Side-chain replacements in a minibinder against a bacterial methyltransferase

The starting design is a 63-residue minibinder with three helices and a short C-terminal tail, set against a bacterial class I SAM-dependent methyltransferase. All structures and binding changes described here are predictions from a computational model, not experimental observations.

Target sequence: MNALPPGTILQLMYFSERLDRLKAGRFVEIGAGAGEITSILLSRGWSGSIYEFDARTAEKLRERFSREIASDRLVLNNSDYVQSETDDFDLVVSSMVMEHLSDGDEALFMQKSLANLERKGGMLIGIVPAGPRYWGVEDDIAGHFRRYTPEWINSITHSNGGSLVHVKGLTFPVSNLLLPLSNYLVAKQEGVKVKLSKMEQTKESGRRNVKFKTTFPSLFSLILNRYTMYPLHILQKALGPASRSLVLYFEAKPGGR

Starting design: GLEFESTDDLIDLFLYWIDEDDPEEGFEEFLAYLIYNGASRKDIRLAMLFYIAYIEYRYIYRR

Here is the predicted structure of the unmutated complex.
Amino acid sequence: MNALPPGTILQLMYFSERLDRLKAGRFVEIGAGAGEITSILLSRGWSGSIYEFDARTAEKLRERFSREIASDRLVLNNSDYVQSETDDFDLVVSSMVMEHLSDGDEALFMQKSLANLERKGGMLIGIVPAGPRYWGVEDDIAGHFRRYTPEWINSITHSNGGSLVHVKGLTFPVSNLLLPLSNYLVAKQEGVKVKLSKMEQTKESGRRNVKFKTTFPSLFSLILNRYTMYPLHILQKALGPASRSLVLYFEAKPGGR
Amino acid sequence: GLEFESTDDLIDLFLYWIDEDDPEEGFEEFLAYLIYNGASRKDIRLAMLFYIAYIEYRYIYRR
């Protein structure tokens, strides 16, 4: 079991609180990743569909949610969401997907999502990287097109037939405090490859001393979880300004003004 | 016990041990190595901080 990053835990806690304000219904989730949001939706009585483009990720999701797929509570689609048949959903959820879309594809994504919500008067929930000033090497590696501002989210939502009803900065200040160290580690990682022969000897020696290496539980999940992070969740709700947060959460509805 | 000449040397060894595909497993092995070889409490705390910062950036913002 892998421990979740602090920022991920904070995002999931906020998402859960906002989700609990809604009556469970039918969802579609785009880019489910490891399935953490999917798991929350299913545990809250939602049923629906996932669109996941990456085949390896889709296979891991099939394994994780095999029971829910077998019982028709969840349908997994390894295909392009934007090209899918328009249907009726109470909720569209997308976390860390929109930043990978060109401006044209982003507009089509918004159009498709709002069309899927129109008949039921449903809601789009988005979670996106924020703050163009925080652009770093990982954004380049990931192939991101942008980091968001509330103004851009508002613009793309209204330009495509929706209205922005809620926006909040998340993970502040925890992610902000970690960012300089994180950037240093990423930049340094390429330098370690030059030293591989020396470190291979050290690592191999350590593995031969196996008295205690194979029985450690995942200690980070004991100290990084929704219970231990609760004070920081309260802090992000109190202090998460959109202009200084590394993540934005937003809610949008079809139509209106 | 095990001593590092600089924090950068500890960081270099941490980055060598971390497995990009399974960073938790790589770190658990690294932590066991540090403990077995008598690393200082300071260096063990630093290693834990490096791991938290590593997973925070590489998995939240990269996807």
């Amino acid at each position: 079991m892998n421990a979740l990053p602090p920022g991920t835990i904070l995002q999931l806690m906020y998402f859960s609180e906002r989700l609990d304000r809604l009556k469970a219904g039918r969802f579609v989730e785009i880019g489910a990743g490891a399935g953490e949001i999917t798991s929350i939706l299913l545990s809250r009585g939602w049923s629906g569909s996932i669109y996941e483009f990456d085949a390896r990720t889709a296979e891991k999701l099939r394994e994780r949610f095999s029971r829910e797929i077998a019982s028709d509570r969840l349908v997994l689609n390894n295909s392009d969401y934007v090209q899918s048949e328009t249907d009726d959903f109470d909720l569209v959820v997308s976390s860390m997907v929109m930043e990978h879309l060109s401006d044209g594809d982003e507009a089509l994504f918004m159009q498709k999502s709002l069309a899927n919500l129109e008949r039921k008067g449903g809601m789009l929930i988005g979670i996106v990287p924020a703050g163009p000033r925080y652009w770093g090497v990982e954004d380049d590696i990931a192939g991101h097109f942008r980091r968001y501002t509330p103004e851009w989210i508002n613009s793309i939502t209204h330009s495509n037939g929706g209205s922005l009803v809620h926006v909040k900065g998340l993970t502040f200040p925890v992610s902000n405090l970690l960012l300089p160290l994180s950037n240093y580690l990423v930049a340094k990682q390429e330098g370690v490859k030059v030293k591989l022969s020396k470190m291979e000897q050290t690592k191999e020696s350590g593995r031969r001393n196996v008295k205690f290496k194979t029985t450690f539980p995942s200690l980070f999940s004991l100290i990084l979880n929704r219970y231990t992070m609760y004070p920081l969740h309260i802090l992000q709700k109190a202090l998460g300004p959109a202009s200084r947060s590394l993540v934005l959460y937003f809610e949008a509805k079809p139509g209106g003004r | 016990g095990l001593e590092f000449e600089s924090t950068d040397d500890l960081i270099d060894l941490f980055l060598y041990w971390i497995d990009e595909d399974d960073p938790e497993e790589g770190f658990e092995e690294f932590l066991a190595y540090l403990i077995y070889n008598g690393a200082s409490r300071k260096d063990i705390r630093l290693a834990m901080l490096f791991y938290i910062a590593y997973i925070e950036y590489r998995y939240i913002y990269r996807r």

The binder's first helix lies along the target from Tyr184 to Arg207, with binder Asp12 forming salt bridges to target Lys188 and Lys195. Its second helix reaches target Asn2, Arg207 and Phe220. The third helix runs past target Phe220, Leu181 and Ser182 to the N-terminal stretch Pro5 to Gly7, and the tail ends near target Glu138. Each design below is compared with the parent sequence, meaning the best one found up to that point.

Design 1. E28L leaves the predicted binding about where it was. Binder Glu28, in the second helix, only grazes target Phe216, Pro217 and Ser218, and leucine makes no lasting contact in its place. The position seems too peripheral for a swap from charged to nonpolar to matter. The starting design remains the parent sequence.

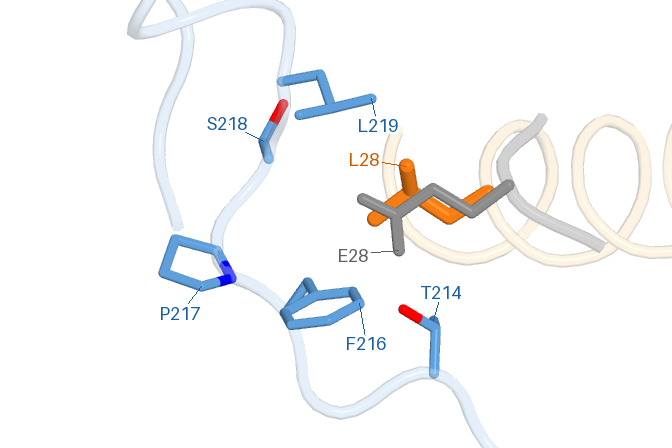
E28L beside target Phe216, Pro217 and Ser218, with the old side chain in gray, the new one in orange and target residues in blue. Only one of the repeated predictions is pictured each time, with dashes for its possible hydrogen bonds; a bond that most other predictions lack is treated as absent in the text.

Design 2. F27V + L46R + I60S outperforms the parent sequence in silico. In the second helix, Val27 still rests on target Phe220 as the larger phenylalanine did, and binder Leu31 now joins it there. Position 46, in the third helix, makes no consistent target contact as leucine or arginine. In the tail, Ile60 lay against target Pro5 and Gly7, whereas the small, polar Ser60 only brushes target Thr8 and Met96. Binder Arg62 loses its salt bridge to target Glu138. Rearranged packing around Phe220 may help, but the gain cannot be assigned to any one replacement. All three are carried forward.

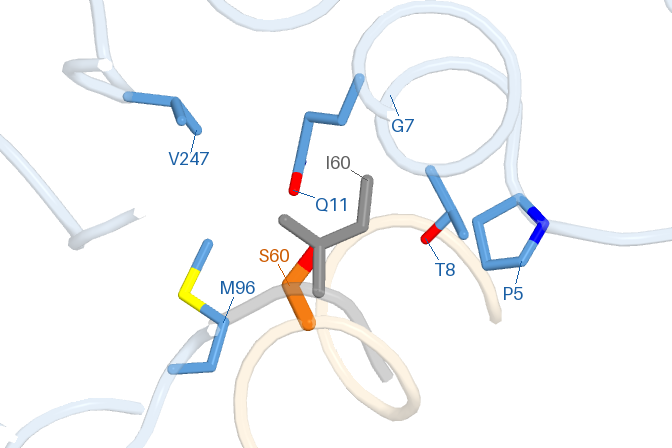
I60S with target Pro5, Gly7, Thr8, Gln11 and Met96.

Design 3. E56Q gives a predicted loss. Binder Glu56, late in the third helix, packs against target Pro6 and Leu178 and hydrogen-bonds to target Ser175 and the backbone of Gly7. Glutamine keeps only the Gly7 bond, and neighboring binder Tyr57 slips off target Leu179 and Ser182. Since the two side chains are nearly the same size, the site probably prefers a carboxylate, a strong hydrogen-bond acceptor, to a neutral amide. Glu56 stays.

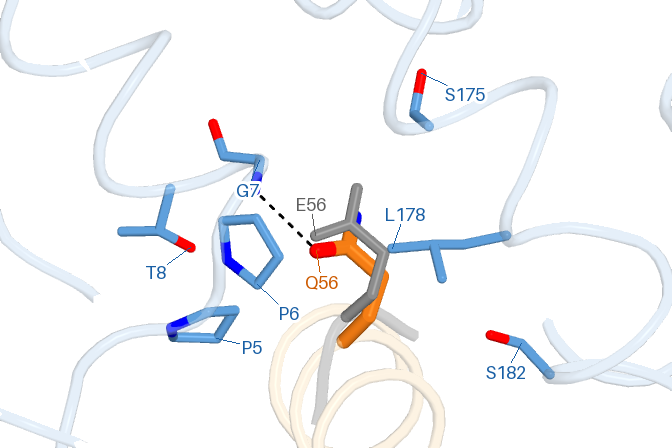
E56Q among target Pro6, Gly7, Ser175 and Leu178.

Design 4. With I11L + E29R, the modelled interaction gets weaker. Leu11, in the first helix, touches the same target residues as isoleucine: Tyr184, Leu185 and Lys188. In the second helix, Glu29 formed a salt bridge with target Arg207, while Arg29 turns to target Val210, packing on it and bonding to its backbone. Binder Tyr36 also loses contact with target Asn209. Reversing a charge that was paired with an arginine is the likelier cause, although neither replacement is tested alone. Both are dropped.

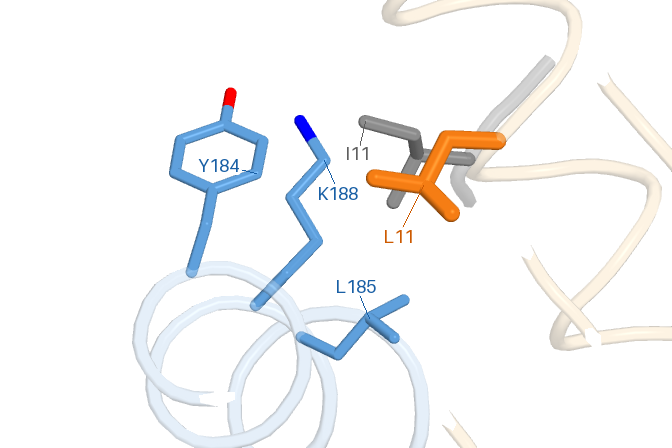
I11L against target Tyr184, Leu185 and Lys188.

Design 5. W17Y + Y51V + Y54Q comes out far behind in the prediction. Trp17, in the first helix, leaned on target Lys203 and bonded to it through its own backbone, whereas tyrosine has no stable contact. In the third helix, Val51 still reaches target Phe220, and Gln54 keeps the hydrogen bond to target Gln189 but not the packing that the ring supplied. The binder shifts on the target, and its Glu24 loses hydrogen bonds to target Ala3 and Ser218. Shrinking three aromatic side chains at once may remove too much supporting surface, though their separate effects are unknown. The parent sequence is kept.

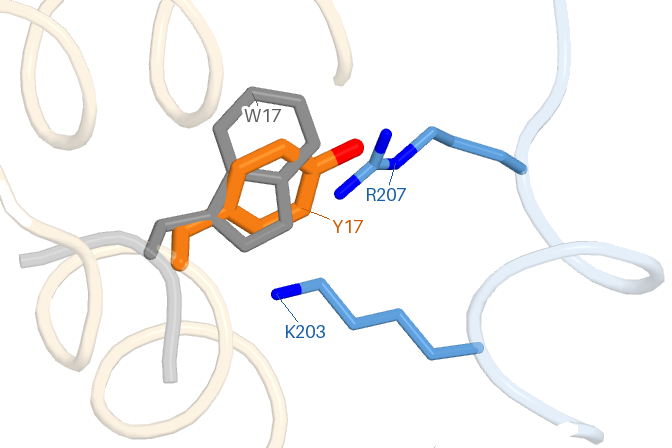
W17Y near target Lys203 and Arg207.

Design 6. Y51L + R62N underperforms by a wide margin in silico. Leu51 touches target Phe220 as tyrosine did. In the tail, Arg62 was only just within reach of target Glu138, and Asn62 is similarly marginal at Glu138 and Ala142. These local contacts do not explain so large a loss. Farther away, binder Leu31 leaves target Phe220, and binder Glu24 loses its hold on target Asn2 and Ala3. Designs 5 and 6 both remove Tyr51, so its ring may help position the second helix, but both also carry other replacements. Neither change is retained.

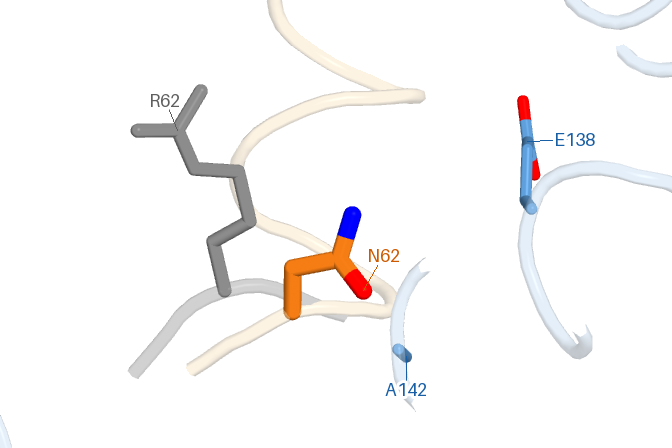
R62N next to target Glu138 and Ala142.

Design 7. R58N makes no appreciable difference in the prediction. Binder Arg58, near the end of the third helix, hydrogen-bonds to target Gln189, and the shorter asparagine has no regular partner. The bond from binder Tyr54 to Gln189 disappears as well, which suggests that these polar links contribute little in this parent sequence. Arg58 stays.

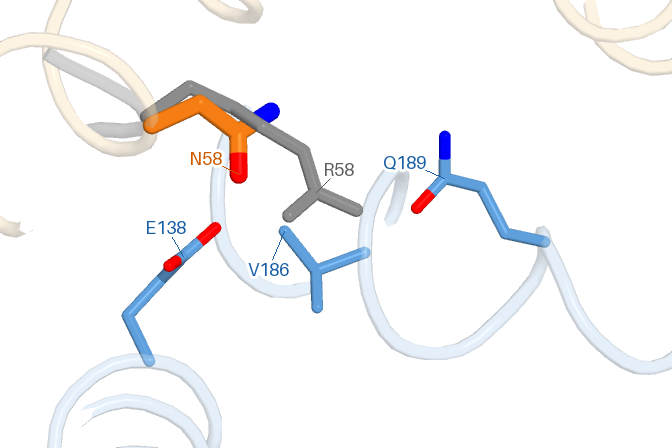
R58N with target Glu138, Val186 and Gln189.

Design 8. D22N + E56D produces a predicted gain. Binder Asp22, in the loop after the first helix, skims target Asn2, and asparagine there has no persistent contact. Asp56 keeps everything glutamate had: packing on target Pro6 and Leu178, and hydrogen bonds to Ser175 and the Gly7 backbone. Binder Tyr54 gains packing on target Leu185 and Val186, and binder Glu24 gains a bond to the backbone of target Asn2. A shorter carboxylate may let the third helix settle closer, but removing the loop charge could also contribute. Both replacements enter the parent sequence.

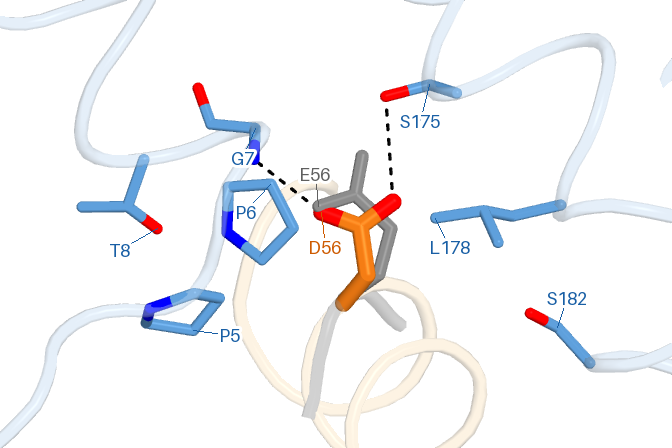
E56D among target Pro6, Gly7, Ser175 and Leu178.

Design 9. L31I performs on a par with the parent sequence in silico. Both isomers pack against target Phe220 from the binder's second helix, so this contact apparently tolerates a change in branching. A few first-helix contacts change without an overall effect, and Leu31 is kept.

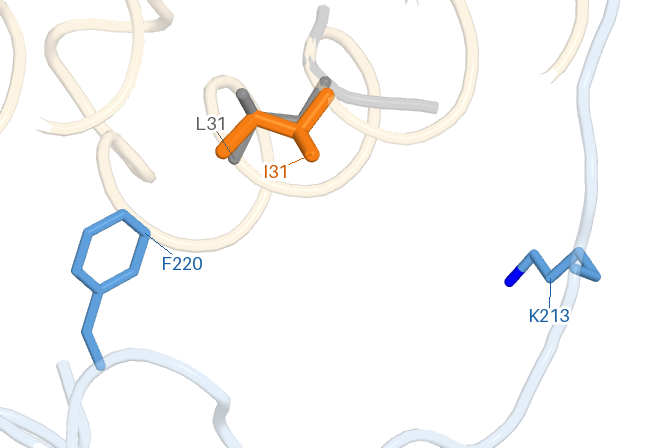
L31I near target Lys213 and Phe220.

Design 10. D56K brings a large predicted loss. Lysine gives up aspartate's contacts with target Pro6, Gly7, Ser175 and Leu178 and forms a salt bridge with target Glu138 instead. Its ammonium group donates hydrogen bonds and cannot accept them, so it is probably unable to take over the carboxylate's role. The new charge pair evidently does not compensate. This agrees with the result for glutamine, and Asp56 remains.

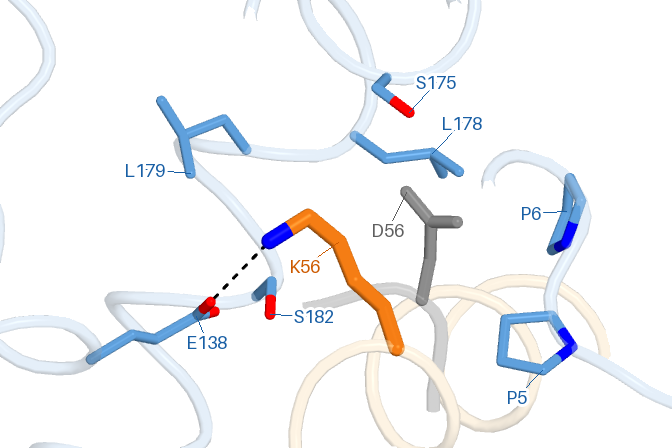
D56K with target Pro6, Glu138, Ser175 and Leu178.

Design 11. After Y16V, the modelled interaction is essentially unchanged. Binder Tyr16, in the first helix, spans target Leu196, Met199, Glu200 and Lys203 and hydrogen-bonds to the backbone of Met199 and Glu200. Valine touches just Met199 and Lys203, with its own backbone bonding to Lys203, while binder Trp17 picks up target Arg207. These adjustments may offset the missing ring, or the tyrosine may contribute less than its broad footprint suggests. Tyr16 is retained.

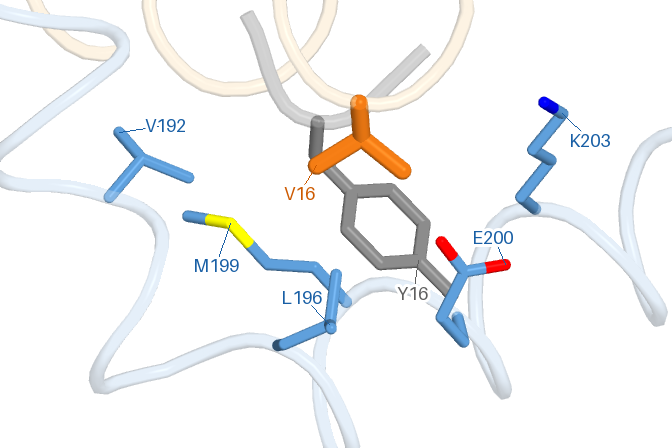
Y16V along target Leu196, Met199, Glu200 and Lys203.

Design 12. V27A + Y33K + A53L falls far behind the parent sequence in the prediction. In the second helix, Ala27 no longer reaches target Phe220, and Lys33 loses the tyrosine's packing on target Thr202 and Gly206. In the third, Ala53 sat against target Leu181 with its backbone bonded to target Ser182. Leucine touches Leu178 and Leu181 but lacks that bond, and the binder moves on the target. Added bulk at a close approach and lost packing elsewhere are both plausible causes, and this design cannot separate them. None of the three is kept.

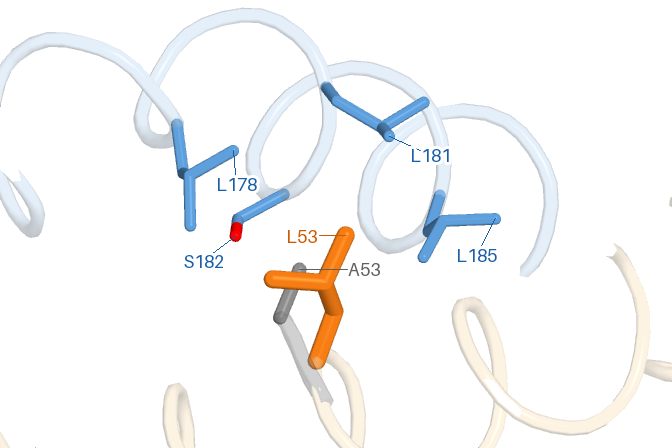
A53L facing target Leu178, Leu181, Ser182 and Leu185.

Design 13. L15I yields neither a gain nor a loss in silico. This first-helix position stays against target Lys188 and Gln189 and trades target Val192 for Leu185. Either aliphatic side chain seems able to cover this patch, even though binder Asp12 loses its salt bridge to target Lys195. Leu15 stays.

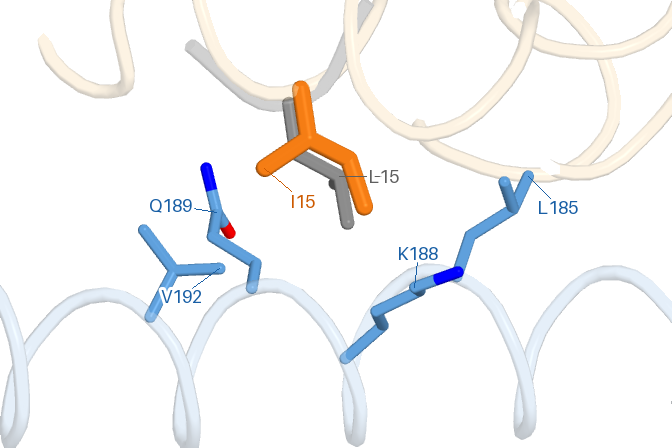
L15I with target Leu185, Lys188, Gln189 and Val192.

Design 14. With I55V, the modelled interaction gets stronger. Valine, one carbon smaller, keeps isoleucine's packing on target Met1 and Pro5 from the third helix. Binder Tyr61 gains contact with target Gly7 and Thr171, while binder Asp56 gives up its hydrogen bond to target Ser175. The trimmed side chain may let the helix end and tail fit better against the target's N-terminus, an indirect effect since its own partners are the same. Val55 is carried forward.

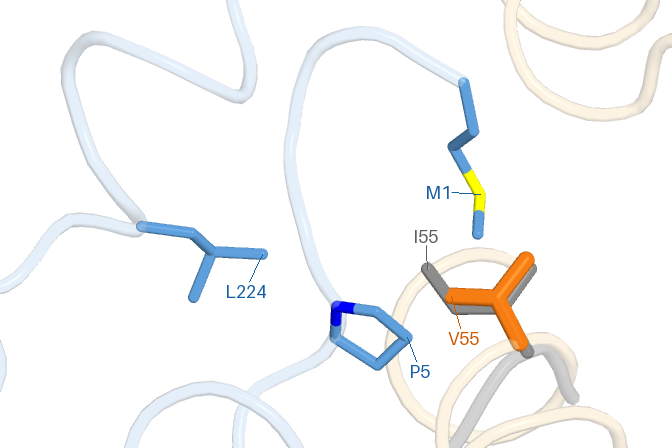
I55V beside target Met1, Pro5 and Leu224.

Design 15. Y57D + R58Y results in a steep predicted loss. Binder Tyr57, near the end of the third helix, packs on target Glu138, Leu179, Ser182, Asn183 and Val186 and hydrogen-bonds to Asn183 and the backbone of Val137 and Glu138. Aspartate keeps only the packing on Glu138 and Ser182 and puts a negative charge beside Glu138. In this parent sequence, Arg58 forms a salt bridge with Glu138 and also contacts target Val186 and Gln189, all of which Tyr58 loses. The earlier tolerance of R58N points toward position 57 as the main cause, but Arg58 had no salt bridge then, so both may matter. Neither replacement is kept.

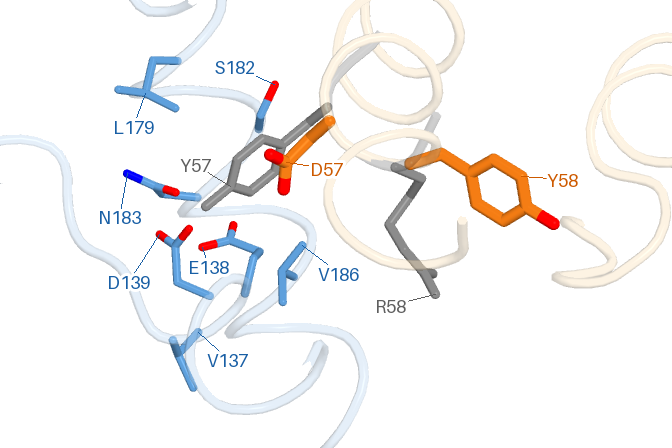
Y57D + R58Y with target Val137, Glu138, Leu179, Ser182, Asn183 and Val186.

The best sequence overall is design 14, which carries D22N + F27V + L46R + I55V + E56D + I60S. It comes out far ahead of the starting design in the prediction, and its interface is modelled with confidence.

Final design: GLEFESTDDLIDLFLYWIDEDNPEEGVEEFLAYLIYNGASRKDIRRAMLFYIAYVDYRYSYRR

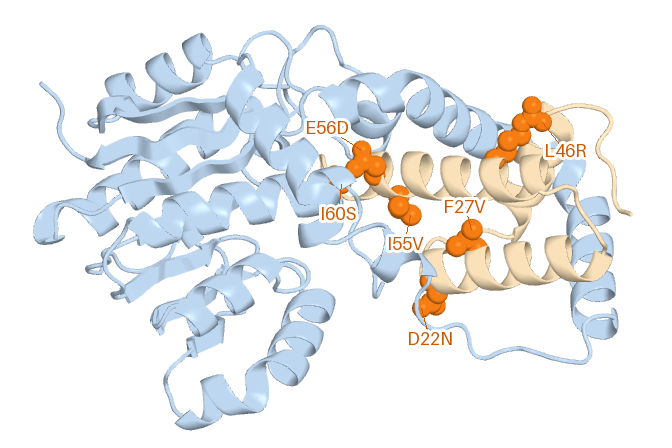
The final complex, with the target in pale blue, the binder in pale orange and the side chains that differ from the start as orange spheres.

The predictions favor a binder whose third helix fits closely between the target's N-terminal stretch and the helix bearing Leu178 to Gln189. The clearest preference is for a carboxylate at binder position 56, bonded to the backbone of target Gly7. Aspartate appears in the best design, while glutamine and lysine each weaken predicted binding. Valine is preferred to isoleucine at binder position 55, against target Met1 and Pro5.

Less certainly, because the evidence comes from combined replacements, the predictions favor a small residue at binder position 53 and a tyrosine at 57 that can both pack and hydrogen-bond. They also favor nonpolar cover for target Phe220 from binder Val27, Leu31 and Tyr51, and the aromatic rings of binder Trp17, Tyr33 and Tyr54. Charges appear best kept complementary, with binder Glu29 facing target Arg207 and binder Arg58 and Arg62 facing target Glu138. Binder positions 15, 16, 28 and 31 tolerate the replacements tried. The changes to avoid are removing the carboxylate at 56 and, more tentatively, setting like charges near target Glu138 or Arg207, crowding position 53, or stripping several aromatic side chains at once.